# Shaping a nanobody against acyl carrier protein

The target is an acyl carrier protein from Alphaproteobacteria.

Target sequence: MTGRTTVIDIANGVREVIEYHLGAAKAGMTEDARLTDLGADSIDLYELVMSLEEKFNINIDDRDAQRLTTVGDTIEFIKSRLS

Starting nanobody: EVQLLESGGGLVQPGGSLRLSCAASGRTISDYNIGWFRQAPGKGREFVATITQLGLFTYYGDSVKGRFTISRDNSKNTAYLQMNSLRAEDTAVYYCAAATGGLKGLYLPEKYDYWGQGTQVTVSS

Computed backbone of the complex, before any changes:
Amino acid sequence: MTGRTTVIDIANGVREVIEYHLGAAKAGMTEDARLTDLGADSIDLYELVMSLEEKFNINIDDRDAQRLTTVGDTIEFIKSRLS
Amino acid sequence: EVQLLESGGGLVQPGGSLRLSCAASGRTISDYNIGWFRQAPGKGREFVATITQLGLFTYYGDSVKGRFTISRDNSKNTAYLQMNSLRAEDTAVYYCAAATGGLKGLYLPEKYDYWGQGTQVTVSS
Repeated sequence: MTGRTTVIDIANGVREVIEYHLGAAKAGMTEDARLTDLGADSIDLYELVMSLEEKFNINIDDRDAQRLTTVGDTIEFIKSRLS
Repeated sequence: EVQLLESGGGLVQPGGSLRLSCAASGRTISDYNIGWFRQAPGKGREFVATITQLGLFTYYGDSVKGRFTISRDNSKNTAYLQMNSLRAEDTAVYYCAAATGGLKGLYLPEKYDYWGQGTQVTVSS
């Protein structure tokens, strides 16, 4: 287990889920990109969270979900839950 | 253990409205995602609606979308199901249920660990 490899895999995995649900190109997914600016509405966010829970085998509750504002926020949240 | 008690069921004419309540005791409802399910005779439990613990998300079954509204009042330790434009096919026993944890699978009865006893809703002309 290496932290660097795991972090790289997490960031790529999060971007793949965002691309799937929002249709956003990976080139536009800077860490400061807001999920709402990438096209997320409330239903998209709910489905996005469910997909992240499935992909990473973690629990994300309501309080957690409201903190996922940007691509970077999301990546950091997943990293903290897997560490 | 949270204990759940449904109320507000009854007999109503097609097109009518009812408001179901799901009162919790033993634990605060604020730690739970709340779901409503219904079961007609001879059928399995059908997902009706769910609301997450802070109310950030709500989700509805296709057959009730636009007619039913789920809500919660954590200060009263109670969740609600407002049912409008009722139809004969809405006739069922309605159950509220509570789940901890994440948002995945809240439409599935298996996600929920705690269940009320149910309240009968009958829509008949």

Every structure and binding effect described here comes from a prediction model, not a laboratory experiment.

## CDR2 and the surface around target D62

Relative to the starting nanobody, would L54I be expected to raise or lower binding? Raise it, most likely. Binder position 54, numbering each chain sequentially, lies in the CDR2 loop. Both leucine and isoleucine rest against target D62 and R63, with a backbone hydrogen bond to D62. Binder F57 now also touches D62, so the different branching may seat the loop better. This variant becomes the baseline, the design that further mutations build on.

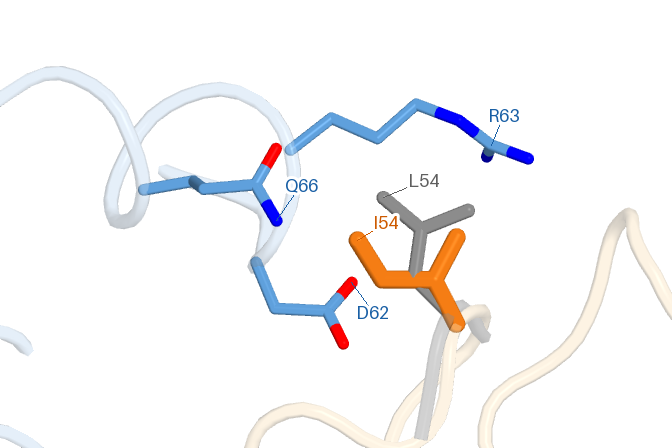
L54I is shown beside target D62, R63 and Q66, with the old side chain gray, the new one orange and target residues blue. Each close-up shows one of several predicted models, with close polar atoms joined by dashes; the text goes by what most predictions agree on, which may be fewer bonds.

Is T52L with L56V bad news for predicted binding? Yes, very bad. In the baseline, binder T52 hydrogen-bonds to target D62, while binder L56 lies against target D62, A65 and Q66. The variant cannot be placed reliably. Leucine lacks threonine's hydroxyl and valine has less reach than leucine, so either mutation could be responsible.

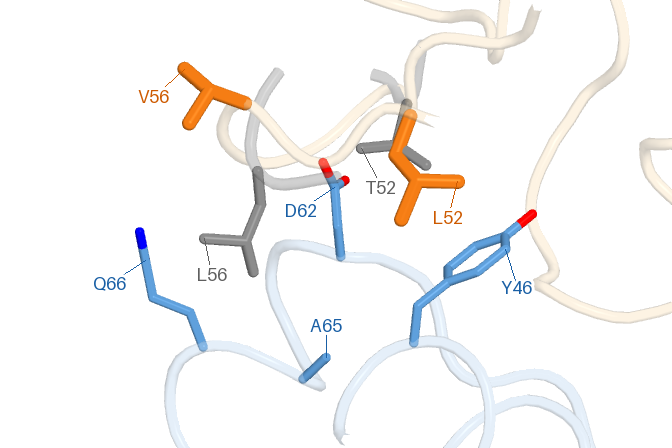
T52L and L56V are overlaid on the earlier pose near target Y46, D62, A65 and Q66.

How is modelled binding affected by T50V plus I54T? Negatively. Binder position 50 only grazes target Y46 with either residue. The new T54 hydrogen-bonds to target D62 and Q66 but gives up the packing against R63, and binder L56 loses its backbone bond to D62. The added hydrogen bonds may not repay those losses.

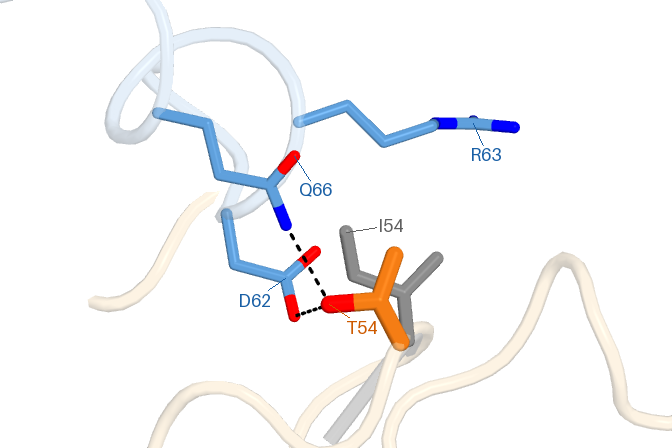
I54T is shown with target D62, R63 and Q66.

Would L56Q with F57H be expected to raise or lower binding? Lower it sharply, most likely. Binder F57 normally covers target L45, Y46, D62 and A65, with binder L56 alongside. Making both more polar leaves no dependable model of the complex, plausibly because this patch favors hydrophobic cover.

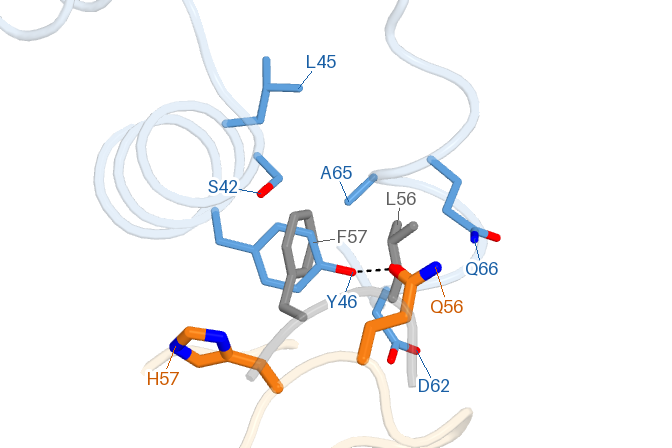
L56Q and F57H appear with target L45, Y46, D62, A65 and Q66.

Are L56F and F57Y together bad news for computed binding? Yes, they are. Binder Y57 touches the same four target residues as phenylalanine. Binder F56 keeps target D62 and Q66 but loses A65, and binder L103 slips off target D61. The bulkier pair may fit less neatly, though their effects cannot be separated.

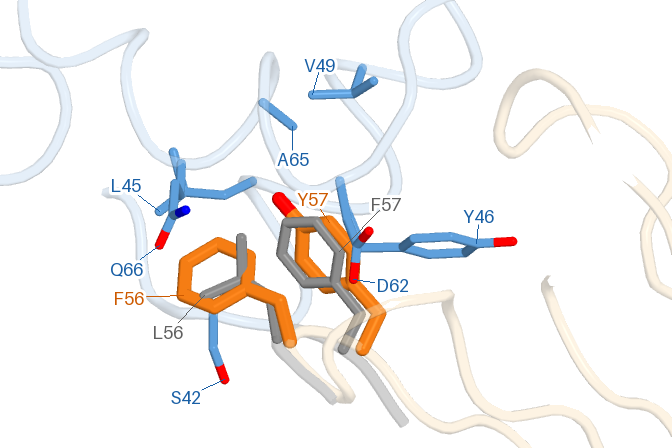
L56F and F57Y are drawn with target L45, Y46, D62, A65 and Q66.

What do I54G and F57D do to predicted binding? They weaken it greatly, and no convincing bound arrangement emerges. Glycine removes the side chain that lay against target D62 and R63. Aspartate replaces the ring covering target L45 and Y46 with a negative charge, which nearby D62 would probably repel.

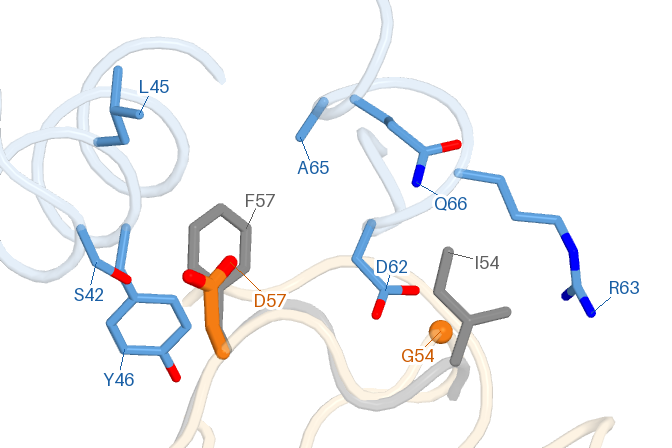
I54G and F57D are overlaid on the earlier pose near target L45, Y46, D62 and R63.

## CDR3 and the patch around target Y46

Relative to the baseline, should G102F with G105H raise or lower binding? Lower it, according to the prediction. Both CDR3 glycines make only glancing contact. Binder F102 now leans on target N59, I60 and D61, while position 105 trades a faint touch of target M50 for one of E54. These contacts do not explain the decline; perhaps the loop needs glycine's flexibility.

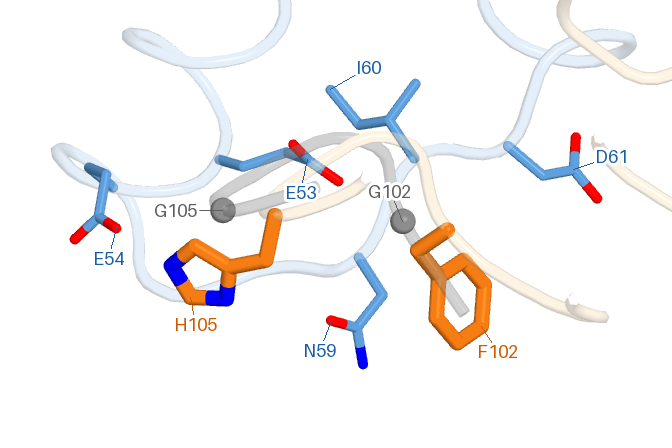
G102F and G105H are shown with target E53, E54, N59, I60 and D61.

Is F57L alone bad news for modelled binding? Yes, severely so. Without the ring against target L45, Y46, D62 and A65, the nanobody has no reliable placement. Leucine is hydrophobic too, so this single mutation suggests that the position needs a broad aromatic surface.

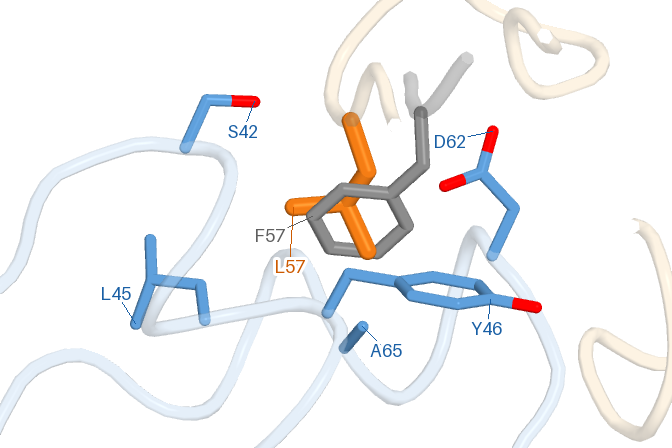
F57L appears with target S42, L45, Y46, D62 and A65.

How is predicted binding affected by F57W plus K104L? Positively. Binder W57 keeps phenylalanine's contacts and adds hydrogen bonds to the side chain and backbone of target S42, something its ring NH makes possible. Binder L104 keeps the backbone bond to target E53 and the packing against E53 and E54, and adds hydrophobic M50.

Either gain may outweigh two losses: binder L56 leaves target A65, and binder L103 drops its backbone bond to target Y46. Both mutations join the baseline.

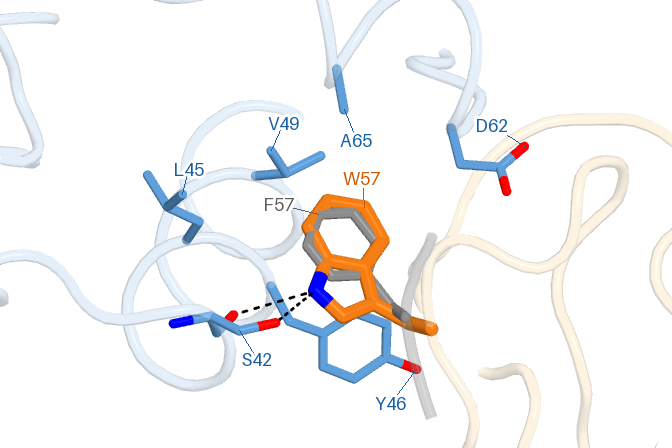
F57W is drawn with target S42, L45, Y46, V49, D62 and A65.

## The loop glycines and their neighbors

Would G55S be expected to raise or lower binding? Lower it, and by a lot. Binder S55 retains the backbone bond to target D62 and adds a side-chain bond, while binder L103 gains contacts with target I60 and D62. Nothing in these gains accounts for the result. One possibility is that the loop needs a backbone shape that only glycine adopts comfortably.

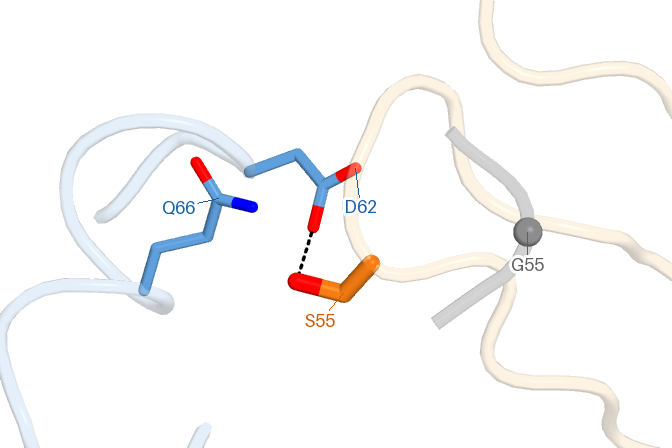
G55S is shown near target D62 and Q66, with the old binder overlaid on the new pose.

Is W57F with G102F bad news for computed binding? Yes, very bad. Returning to phenylalanine forfeits both hydrogen bonds to target S42, and binder F102 settles against only target N59. Binder L56 regains target A65, and binder L103 makes backbone bonds to target Y46 and I60, but these evidently do not compensate. Losing tryptophan, losing glycine or both could explain the drop.

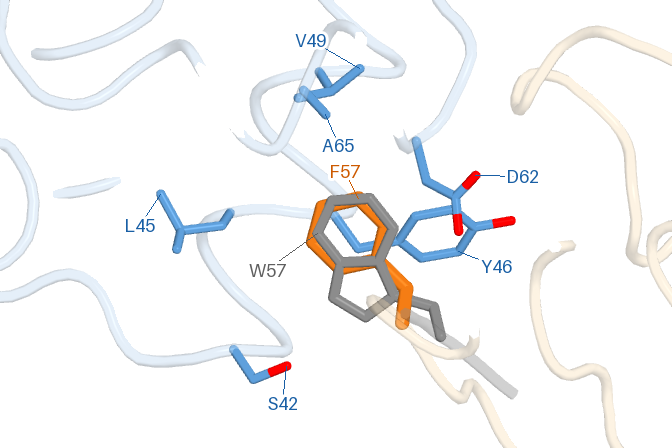
W57F appears with target S42, L45, Y46, V49, D62 and A65.

How does predicted binding respond to G55R and G102Y? It falls steeply, and the model finds no trustworthy complex. In the baseline, binder G55 bonds to target D62 through its backbone, and binder G102 skims target E53, N59, I60 and D61. Arginine might seem a natural partner for aspartate, but large side chains may distort these loops.

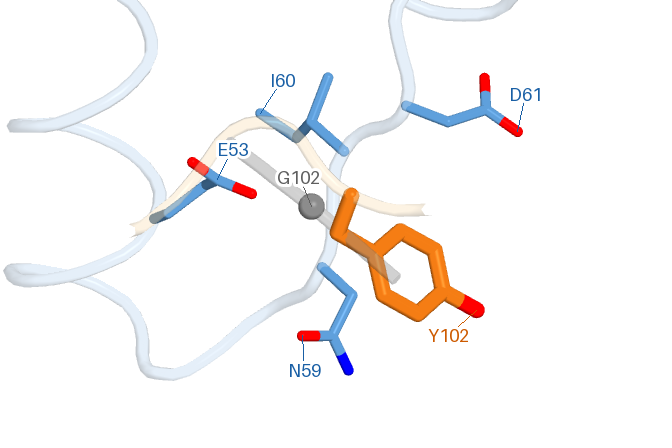
G102Y is drawn with target E53, N59, I60 and D61.

Should G55K with L104P raise or lower modelled binding? Lower it drastically, with the nanobody's position left uncertain. Lysine replaces the glycine beside target D62. Proline removes the leucine contacting target M50, E53 and E54 and, lacking a backbone NH, could also break the bond to E53.

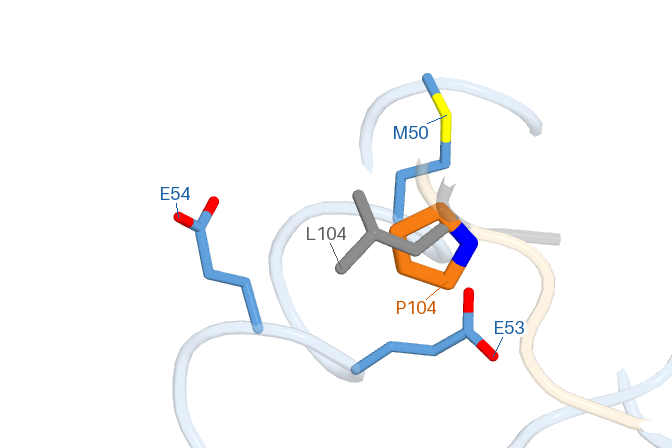
L104P is overlaid on the earlier pose near target M50, E53 and E54.

## Along target N59 to R63

Are Q53M and L103V bad news for predicted binding? No, they are good news. Binder M53, like glutamine, lies against target D61 and bonds to D62 through its backbone. The smaller V103 loses target V49, keeps Y46, D61 and E53, and gains a backbone-to-backbone hydrogen bond with target I60.

Elsewhere, binder W57 reaches target V49, and target R63 exchanges a bond to the backbone of binder S30 for a salt bridge with binder D31. The interface seems to resettle, so neither mutation earns sole credit. Both are carried forward.

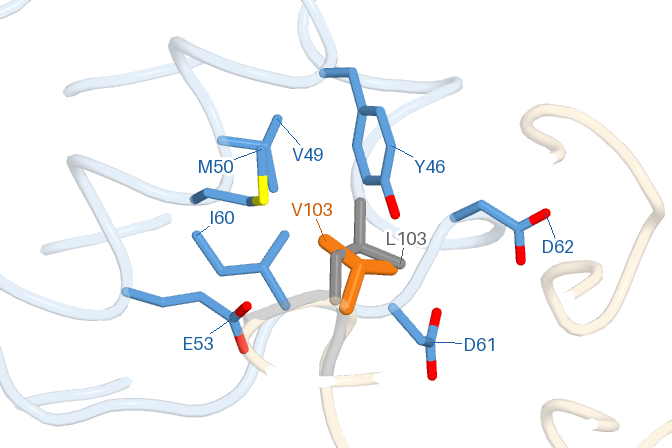
L103V is shown with target Y46, V49, E53, I60 and D61.

How is computed binding affected by S30Q plus I54E? Very negatively, with no clear docking position. Binder S30, in CDR1, only brushes target R63, whereas binder I54 fits against target D62, R63 and Q66. Putting glutamate next to acidic D62 is the more obvious suspect, although it is not tested alone.

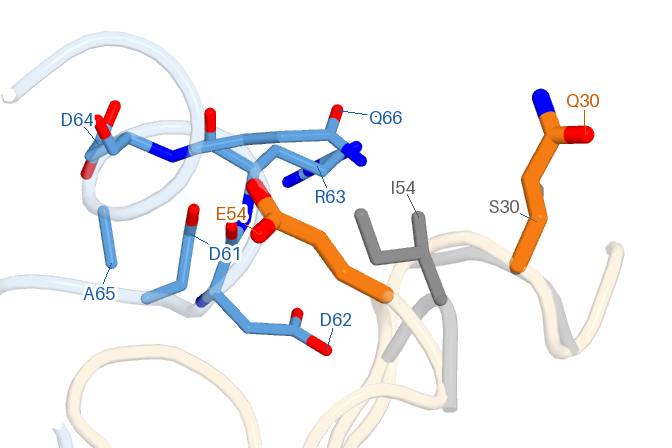
S30Q and I54E are overlaid on the earlier pose near target D61, D62, R63 and Q66.

Would T52N with G101E be expected to raise or lower binding? Lower it greatly, most likely, and the bound structure is unreliable. Asparagine may be unable to reproduce the bond from binder T52 to target D62. Binder G101 sits lightly against target N59 and D61, where glutamate could bring both crowding and charge repulsion.

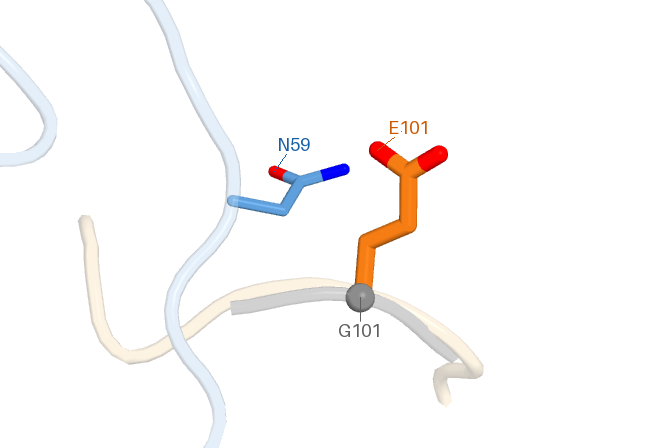
G101E is overlaid on the earlier pose beside target N59.

## Beside target Y46 and M50

Is Y59Q with L104M bad news for modelled binding? No, neither good nor bad. Binder Q59 touches and hydrogen-bonds to target Y46, which tyrosine hardly reached. Binder M104 keeps target E53 and E54 but loses M50. The gain and loss may cancel, and the baseline stays as it is.

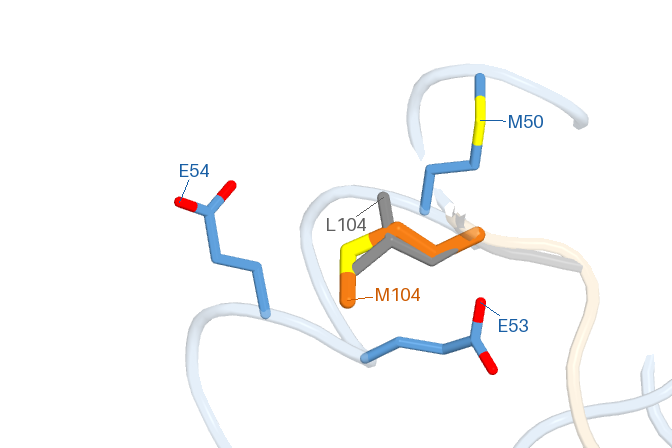
L104M appears with target M50, E53 and E54.

What do Y59I and Y107P do to predicted binding? They improve it. Binder I59 turns a marginal contact with target Y46 into real packing, and P107 grazes the same residue, where Y107 had no steady contact. Binder V103 regains target V49 while leaving D61. Better hydrophobic cover or a stiffer CDR3 could be responsible, and both mutations are kept.

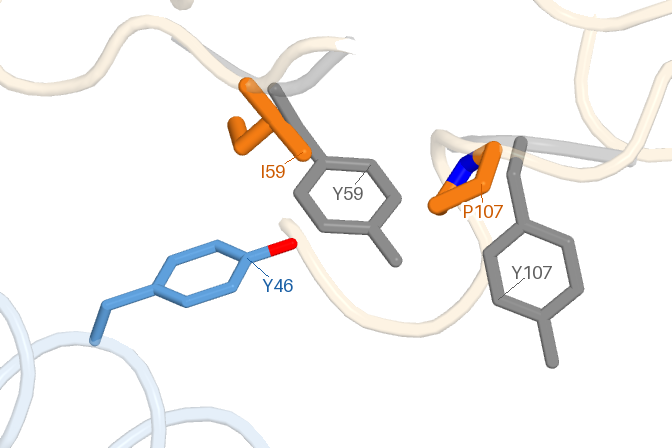
Y59I and Y107P are drawn with target Y46.

## What this target wants from a binder

The best design carries Q53M, L54I, F57W, Y59I, L103V, K104L and Y107P. Its predicted binding is far better than the starting nanobody's, and its interface is modelled with confidence.

Final sequence: EVQLLESGGGLVQPGGSLRLSCAASGRTISDYNIGWFRQAPGKGREFVATITMIGLWTIYGDSVKGRFTISRDNSKNTAYLQMNSLRAEDTAVYYCAAATGGVLGLPLPEKYDYWGQGTQVTVSS

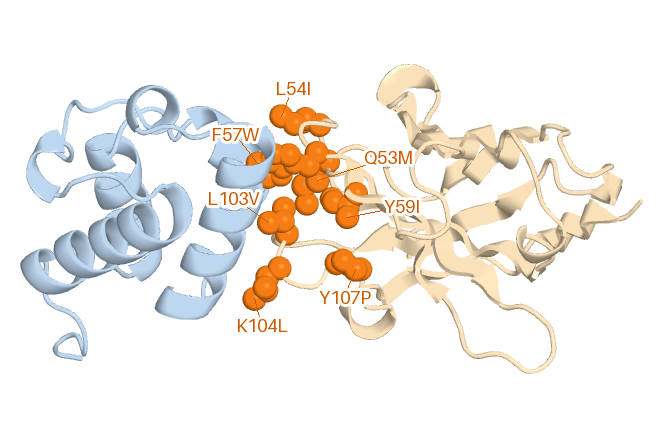
The final complex is shown with the target pale blue, the binder pale orange and side chains that differ from the start as orange spheres.

The predictions favor a CDR2 that surrounds target D62 with hydrogen bonds, from the hydroxyl of binder T52 and the backbone of positions 53 to 56. That loop does best with isoleucine at 54, glycine at 55 and leucine at 56. Binder position 57 calls for a large aromatic ring over target L45, Y46 and A65, and tryptophan can also bond to S42.

Around this core, the favored binder residues are hydrophobic: M53 against target D61, I59 against target Y46, V103 against target Y46 and V49, and L104 against target M50. The CDR3 backbone bonds to target E53 and I60, and binder D31 pairs with target R63.

The predictions disfavor a smaller or more polar residue at binder position 57, new acidic side chains near target D61 and D62, and replacements for binder glycines 55, 101, 102 and 105. Of these warnings, only F57L and G55S rest on single mutations; the others are inferred from pairs. Extra contacts alone are a poor guide, since several variants gain them and still lose predicted binding.